Researcher: The target is the flagellar biosynthesis repressor FlbT from Amphiplicatus.

Target sequence: MTGGLVLRLRPHEKFLVNGVVIENGARRTRLRVKTQDAHILRIREALHPEEADTPSKRLYYIAQLAVSGDAEGADTIESLVSGLESLRVAFGEQICAAELEQAVELAKAGEFYRVMRALSRIMPIEEALLNGVPAGSEDNENEQQQ

Starting minibinder: MSLEDFIKAFKEVLKKYGLEEDKNNPREKLMAFLLFLIFKGVAGDPSYEKVVEWLKKKIGEEKAEKFIKELEEVLKSQ

Predicted starting complex, target first:
Amino acid sequence: MTGGLVLRLRPHEKFLVNGVVIENGARRTRLRVKTQDAHILRIREALHPEEADTPSKRLYYIAQLAVSGDAEGADTIESLVSGLESLRVAFGEQICAAELEQAVELAKAGEFYRVMRALSRIMPIEEALLNGVPAGSEDNENEQQQ
Amino acid sequence: MSLEDFIKAFKEVLKKYGLEEDKNNPREKLMAFLLFLIFKGVAGDPSYEKVVEWLKKKIGEEKAEKFIKELEEVLKSQ
Repeated sequence: MTGGLVLRLRPHEKFLVNGVVIENGARRTRLRVKTQDAHILRIREALHPEEADTPSKRLYYIAQLAVSGDAEGADTIESLVSGLESLRVAFGEQICAAELEQAVELAKAGEFYRVMRALSRIMPIEEALLNGVPAGSEDNENEQQQ
Repeated sequence: MSLEDFIKAFKEVLKKYGLEEDKNNPREKLMAFLLFLIFKGVAGDPSYEKVVEWLKKKIGEEKAEKFIKELEEVLKSQ
């Protein structure tokens, strides 16, 4: 796991490093972050608190605060584990069970950016459920078999 | 009160307004979860608006207001 985080930055993309906002130049840039405990958040990945209007988005925002350095790690672990278990109860055994179990383990390990990544995969499924779309129809290739 | 207990209360009050959709409805559970977060002070106005809009479509504006108030009382009575 020591290959470092690779940041693929768009032209003029902003990101946060240990509380400092940095803006990329006019060209796409690839950076490798070698420090393991740096607080790095791409602004494109940042959820505004007013946008956190679903359970998974609330948990994303909680993890985001720890990633940005705005929240204590120990408090974040407790909040995320509790909230992720509550999300498992709401989703039930058939929806995102493996993803949520993995997210709980990542939260316990303090891997908050990886919790954000897991929740970003859960968010579109949650959104479909909230809008009344069946959870099992997330891709369209299932109709291939007749 | 646990989320599971809150979801049960949520469903009982919803049934009182003439609605019993799906006993294992993730959407309904997610809305109940969101309301629980609002009452715990974790979620704010954007989350509240999402729950209210969903409720208004199901049971109408007047009943939606009563519904939320009734559930708040259930949570406080614990």

Modeller: Every structure and change in binding I describe is computed, and none is measured.

Researcher: What happens to binding when the binder carries S47R?

Modeller: It probably deteriorates, so S47 stays. This serine in the binder's third helix only grazes target D53. Arginine might seem a good partner for an aspartate, but the mutant has no reliable docked position. The spot may be too tight for so long a side chain.

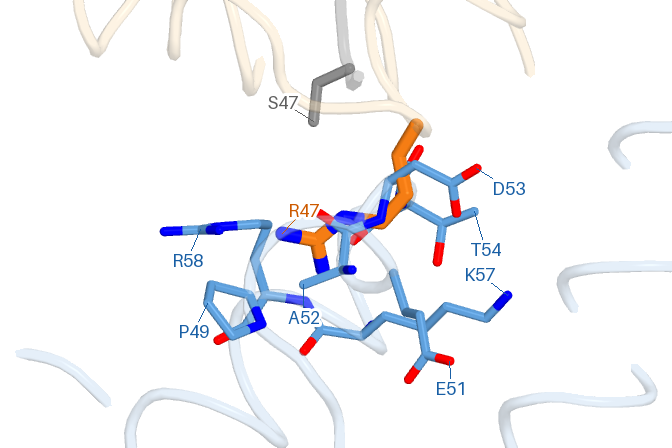
S47R, overlaid on the earlier design's pose near target A52, D53 and T54, with the old side chain gray, the new one orange and target residues blue. In every panel, a dashed line is a polar contact in that particular model; some don't hold up in repeat predictions, and the text doesn't count them.

Researcher: Should I expect K29L, P46N and S47V to leave binding intact, or change it?

Modeller: Expect a large change for the worse. K29, in the binder's second helix, rests on target A90. In the third helix, P46 brushes target E50 and D53, and S47 brushes D53. The mutant cannot be placed with confidence, and the blame can't be divided among the mutations.

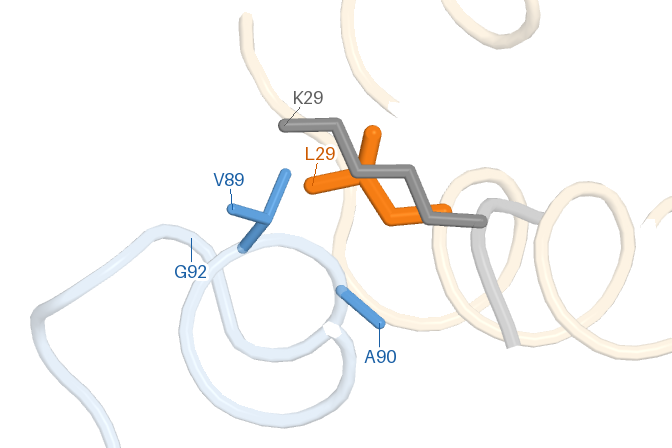
K29L beside target V89, A90 and G92.

Researcher: Predict the consequence of L3N for target engagement.

Modeller: Probably weaker engagement. L3, in the binder's first helix, lies against target S86, and with asparagine the complex becomes uncertain. I infer that a shorter, polar side chain covers that surface less well, or gives the binder's own helices less support.

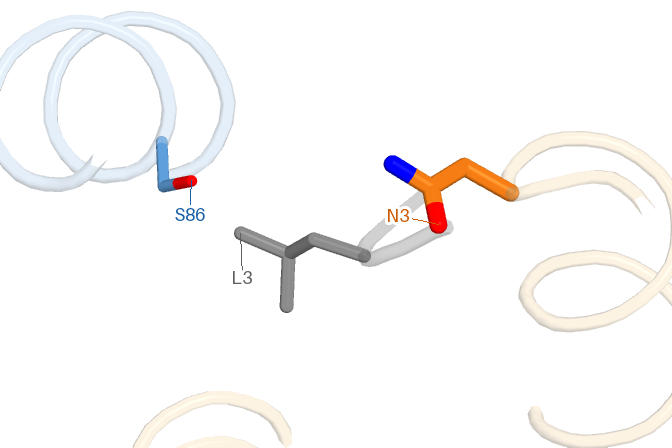
L3N near target S86, overlaid on the earlier design's pose.

Researcher: Is the mutant with L3I and L37F an improvement?

Modeller: No, it is predicted to be a big step backward, with no dependable binding arrangement. Binder L3 meets target S86, and L37 in the second helix meets target R58. Both replacements remain hydrophobic, so shape may be the trouble: isoleucine branches next to the backbone, and phenylalanine adds a rigid ring.

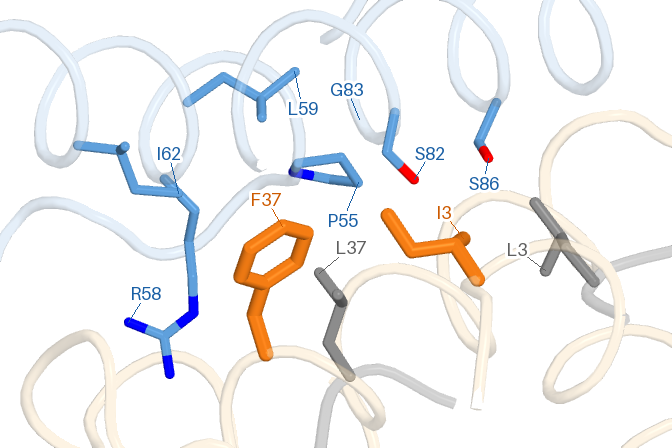
L37F and L3I, with target P55, R58, L59 and S86.

Researcher: If F33Y and V42I went in, would the complex be more or less stable?

Modeller: More stable, by prediction, and this becomes the best design so far. Y33, in the binder's second helix, sits against target P55, S86 and L87 just as phenylalanine does. I42, in a loop, skims target R58 just as valine does. The unchanged contacts don't explain the gain or show which mutation supplies it.

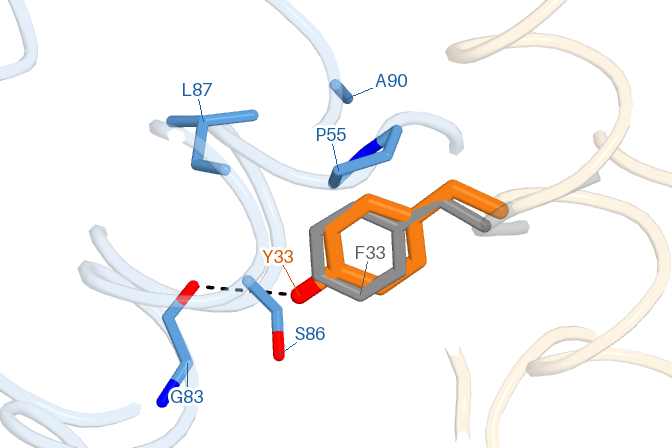
F33Y among target P55, G83, S86, L87 and A90.

Researcher: What happens to binding with L3S, R27K and K50Y added?

Modeller: It probably deteriorates sharply, and no convincing complex forms. In the best design so far, R27 in the second helix hydrogen-bonds to the backbone of target L129 and leans on G132. Binder L3 only brushes target S86, as K50 in the third helix does E127. Lysine keeps arginine's charge but lacks its broad hydrogen-bonding tip, which could matter, though either other mutation could too.

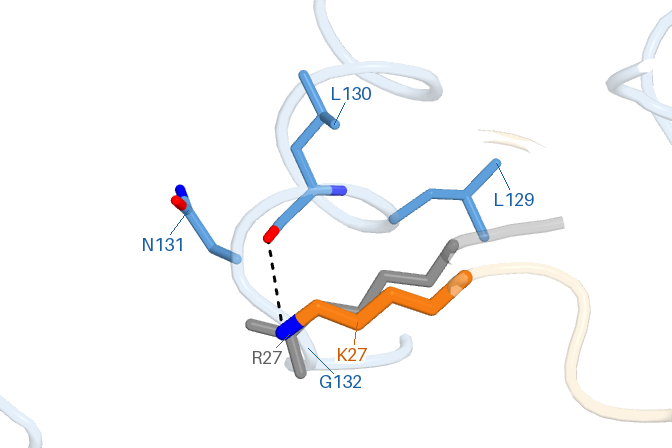
R27K near target L129, L130, N131 and G132.

Researcher: Should I expect L34Y to preserve binding or change it?

Modeller: Change it, much for the worse, according to the prediction. L34, in the binder's second helix, nestles against target T54. Tyrosine alone is enough to leave the docking unresolved, which suggests too little room for a large ring with a polar end.

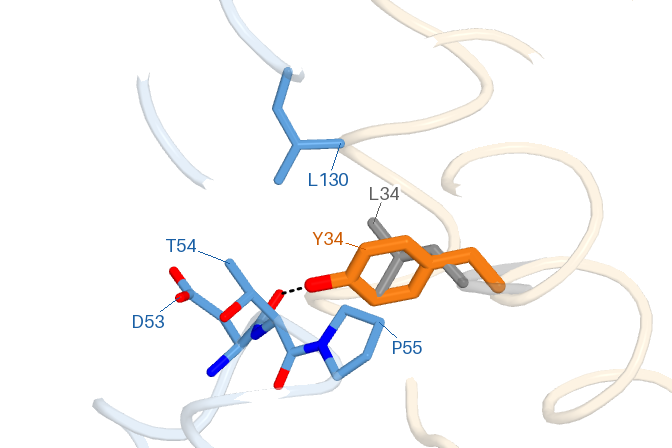
L34Y with target D53, T54, P55 and L130.

Researcher: Predict the consequence of E4N, Y33F and L37I.

Modeller: Probably far weaker engagement, without a trustworthy pose. E4, in the binder's first helix, has no lasting target contact, while Y33 covers target P55, S86 and L87, and L37 now touches P55. The starting design docks with F33, so that reversal seems insufficient as an explanation. Altered branching at position 37 may contribute.

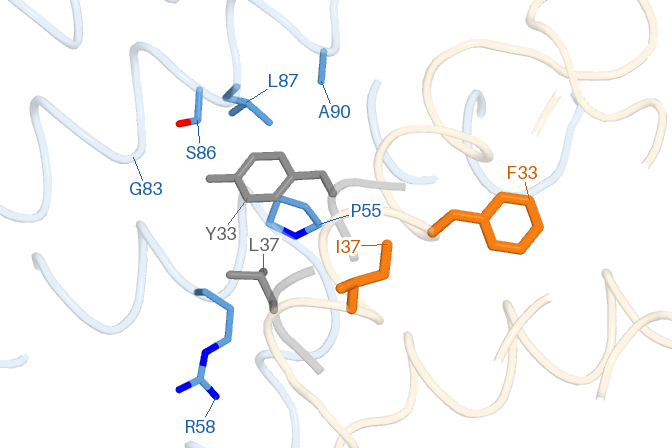
Y33F and L37I, overlaid on the earlier design's pose near target P55, R58, S86 and L87.

Researcher: Does the mutant with M31P, L34I and S47D improve on the best design so far?

Modeller: No, it is modelled as much worse and finds no settled position. Binder M31, in the second helix, contacts target L130, L34 contacts T54, and S47 now hydrogen-bonds to the backbone of D53. Each mutation has a plausible cost: proline disrupts a helix, isoleucine reshapes the packing, and aspartate brings negative charge toward target D53.

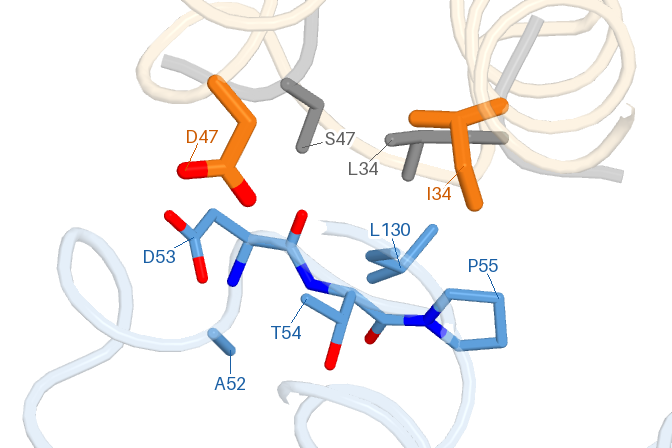
L34I and S47D, overlaid on the earlier design's pose beside target A52, D53, T54 and P55.

Researcher: Would I59L make the complex more or less stable?

Modeller: It should be about equally stable. Neither residue at this position in the binder's third helix makes steady contact with the target, so a conservative swap plausibly matters little. I59 stays.

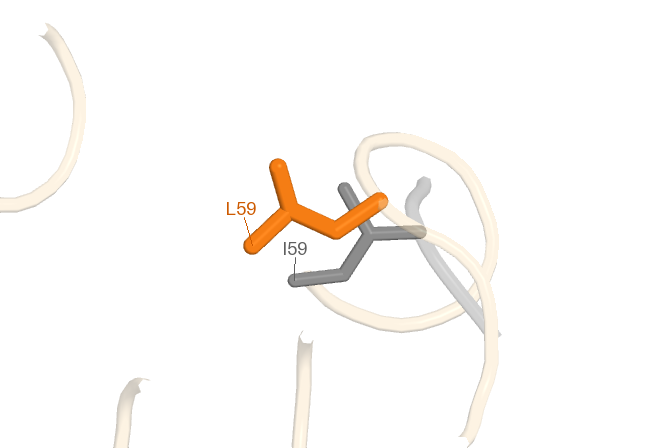
I59L, with no target residue near enough to be drawn.

Researcher: What happens to binding with D22Y, M31Y and K50R?

Modeller: It probably improves greatly, and all three carry forward into the best design so far. Binder Y31 keeps methionine's contact with target L130 and adds a hydrogen bond to its backbone. Where K50 only grazes target E127, R50 forms salt bridges with both D53 and E127, hydrogen-bonds to N131 and presses against D53 and T54, although it also nears the positive K57. Binder Y33 gains contact with target A90, and L34 with D53 and P55.

Loop position 22 has no steady target contact before or after. Arginine spanning the acidic residues and tyrosine reaching the backbone are attractive explanations, but neither mutation is tested alone.

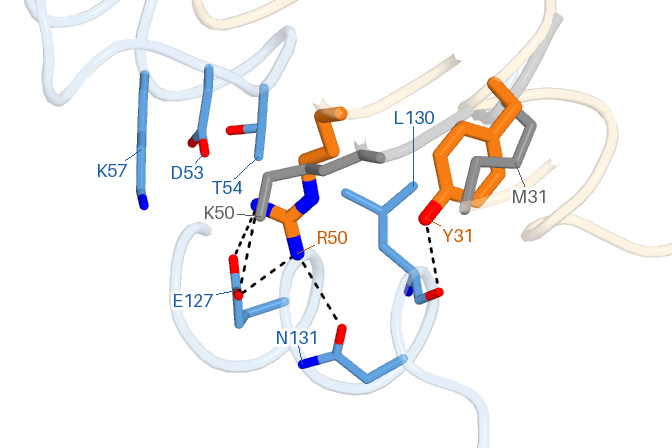
K50R and M31Y with target D53, K57, E127, L130 and N131.

Researcher: Should I expect K29V and P46Q to leave binding intact?

Modeller: No, expect it to worsen greatly. Binder K29 now hydrogen-bonds to the backbone of target V89, which valine's side chain cannot do, though it still touches A90. Q46 trades proline's packing on target E50 for a hydrogen bond to its backbone, and keeps D53. Binder S47 gains a bond to the D53 backbone, but Y33 loses target A90, L34 loses D53 and A43 loses R58. The new bonds apparently don't make up for the losses.

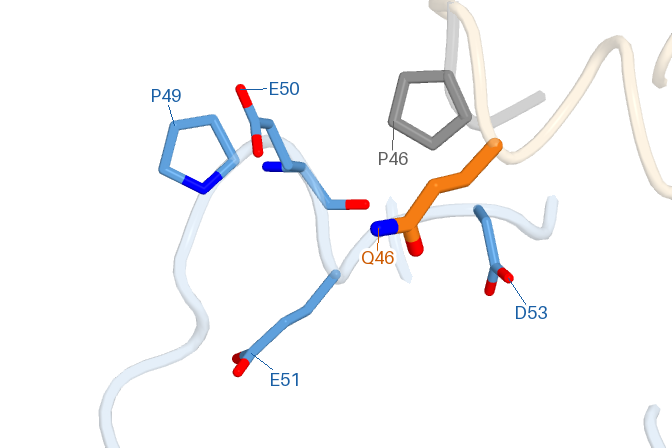
P46Q beside target P49, E50, E51 and D53.

Researcher: Predict the consequence of L3Y, P26R and Y33H.

Modeller: Probably much weaker engagement. Binder Y3 touches target S86 and V89, as leucine does. R26, in the second helix, keeps proline's contacts with target I95 and L129, and adds packing and a backbone hydrogen bond at F91. H33 keeps tyrosine's contacts, by now including a bond to the backbone of target G83, and adds bonds to S86 and the L87 backbone.

However, binder R27 loses its packing on target L129, K29 its bond to V89, and L30 its contact with A90. Extra hydrogen bonds may be poor compensation for loosening the neighbouring residues.

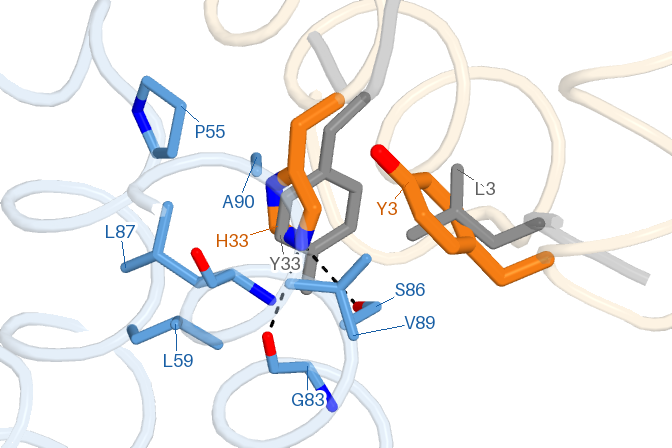
Y33H and L3Y with target P55, G83, S86, L87 and V89.

Researcher: Is K29R an improvement over the best design so far?

Modeller: Yes, a predicted improvement, and it is kept. Like lysine, binder R29 rests on target A90 and bonds to the V89 backbone, but it also bonds to the backbones of A90 and F91. These residues end a target helix, where carbonyl oxygens are typically exposed. Arginine's branched tip can donate to several at once, which likely explains the gain.

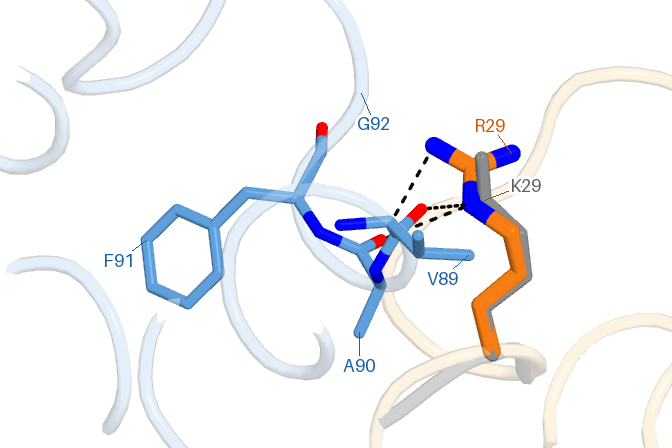
K29R next to target V89, A90, F91 and G92.

Researcher: If R27S and R29G went in, would the complex be more or less stable?

Modeller: Far less stable, in the model. Binder R27 lies along target L129, L130 and G132 and bonds to the L130 backbone, whereas serine hardly reaches L129. G29 loses the bonds to target V89, A90 and F91 and only grazes A90. Binder L30 also loses A90, and L34 and P46 lose D53. The small replacements seem unable to reach the target's backbone.

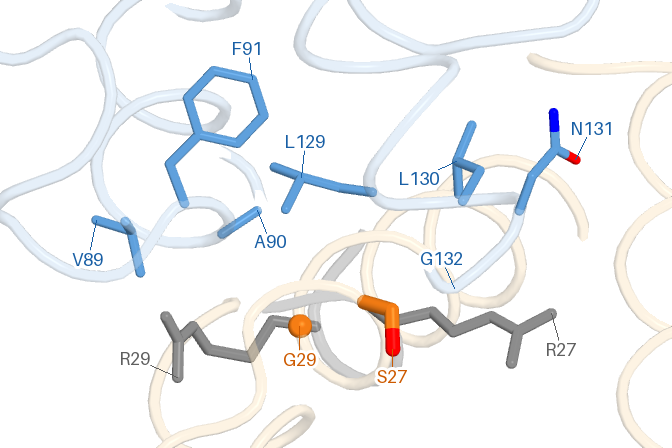
R27S and R29G with target V89, A90, F91, L129 and L130.

Researcher: What happens to binding with R27I, R29Q and Y33F?

Modeller: It probably deteriorates. Binder I27 retains only target L129. Q29 still bonds to the V89 and A90 backbones but misses F91, and F33 keeps its packing but lacks the hydroxyl for the G83 bond. Elsewhere, binder P26 gains target F91, while L3 loses V89, P46 loses D53 and S47 loses a bond to the A52 backbone. Each mutation removes a hydrogen bond to the target's backbone, so they may share the cost.

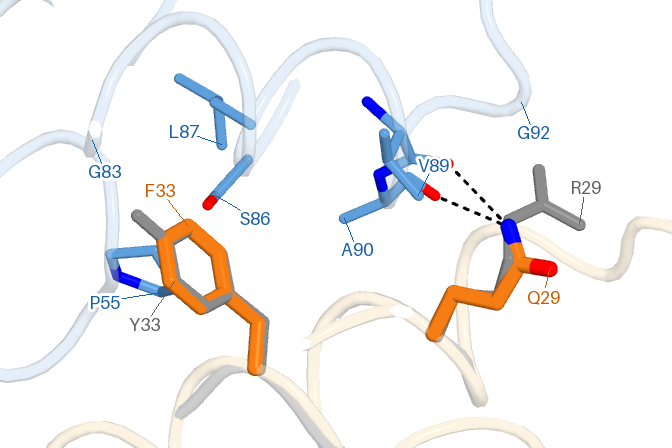
Y33F and R29Q near target G83, S86, V89 and A90.

Researcher: Should I expect R29H, L34Y and R50Y to change binding?

Modeller: Yes, expect it to be far worse, with no credible docking. Histidine has less reach than binder R29 toward the backbone of target V89 to F91, and tyrosine cannot form R50's salt bridges to D53 and E127. L34Y, facing target D53, T54 and P55, is already damaging alone and might suffice here.

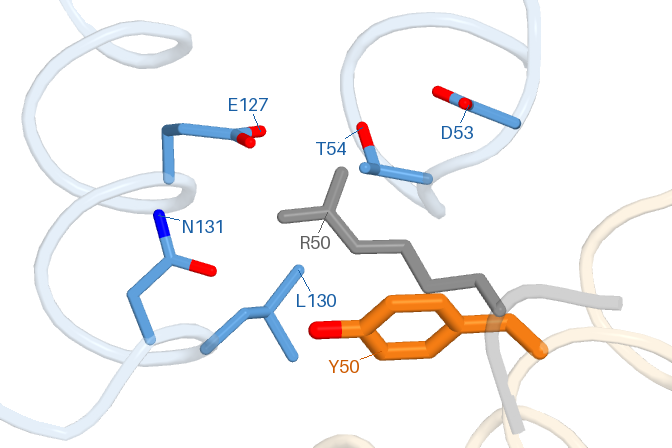
R50Y among target D53, T54, E127, L130 and N131.

Researcher: Predict the consequence of E4Y and L34K.

Modeller: Probably far weaker engagement, and the binder's placement is uncertain. Binder E4 only skims target V89, whereas L34 fits against D53, T54 and P55. I suspect the cost of putting a charge into that packed spot, even beside an aspartate, but can't exclude E4Y.

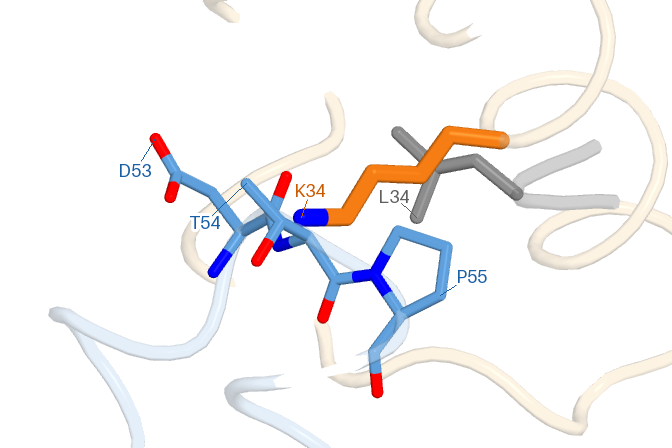
L34K, overlaid on the earlier design's pose by target D53, T54 and P55.

Researcher: Is the mutant with E4Q, L30G and L37A an improvement?

Modeller: No, it is a large predicted setback and yields no well-defined complex. Binder L30, in the second helix, sits among target A90, F91, E126, L129 and L130. Glycine would empty that largely hydrophobic site and could weaken the helix. Alanine also shortens L37, which contacts target P55. Those seem likelier causes than E4Q, at the fringe near target V89.

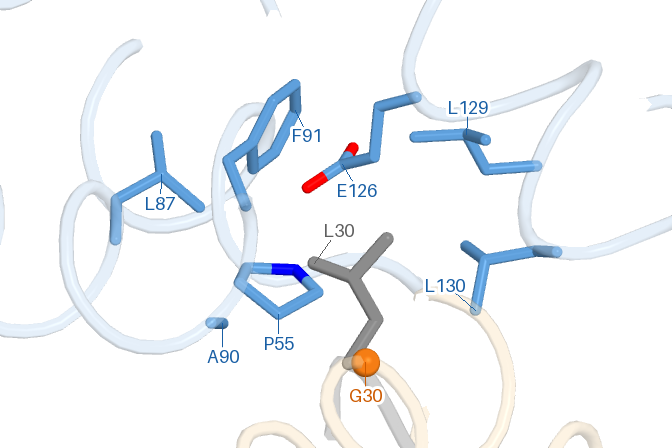
L30G surrounded by target L87, A90, F91, E126, L129 and L130.

Researcher: Which design is best overall?

Modeller: The one carrying D22Y, K29R, M31Y, F33Y, V42I and K50R. It is predicted to bind far better than the start, with a confidently modelled interface.

Final sequence: MSLEDFIKAFKEVLKKYGLEEYKNNPRERLYAYLLFLIFKGIAGDPSYERVVEWLKKKIGEEKAEKFIKELEEVLKSQ

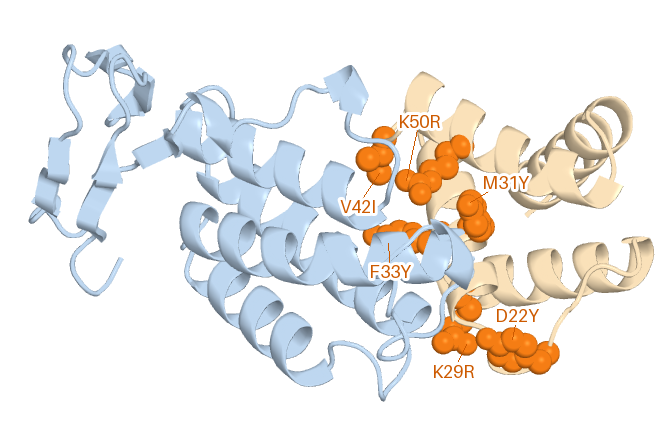
The whole final complex, with the target pale blue, the binder pale orange and side chains that differ from the start as orange spheres.

Researcher: What does this target want from a binder?

Modeller: The predictions favor a second helix with closely fitting hydrophobic side chains: L30 against target A90, F91, L129 and L130, L34 against T54 and P55, and L37 against P55. Binder L3, on target S86 and V89, and P26, on I95 and L129, extend that surface.

Around it, they favor long hydrogen-bond donors that reach the target's backbone: R29 to V89, A90 and F91, R27 and Y31 to L130, and Y33 to G83. In the third helix, they favor R50 between target D53 and E127, with compact P46 and S47 nearby. Of the adopted mutations, only K29R has support on its own.

They argue against tyrosine at binder position 34, arginine at 47 and asparagine at 3. Less directly, since the mutations come in groups, they argue against shortening the arginines or reshaping the interface leucines, and against adding hydrogen bonds at the expense of existing packing.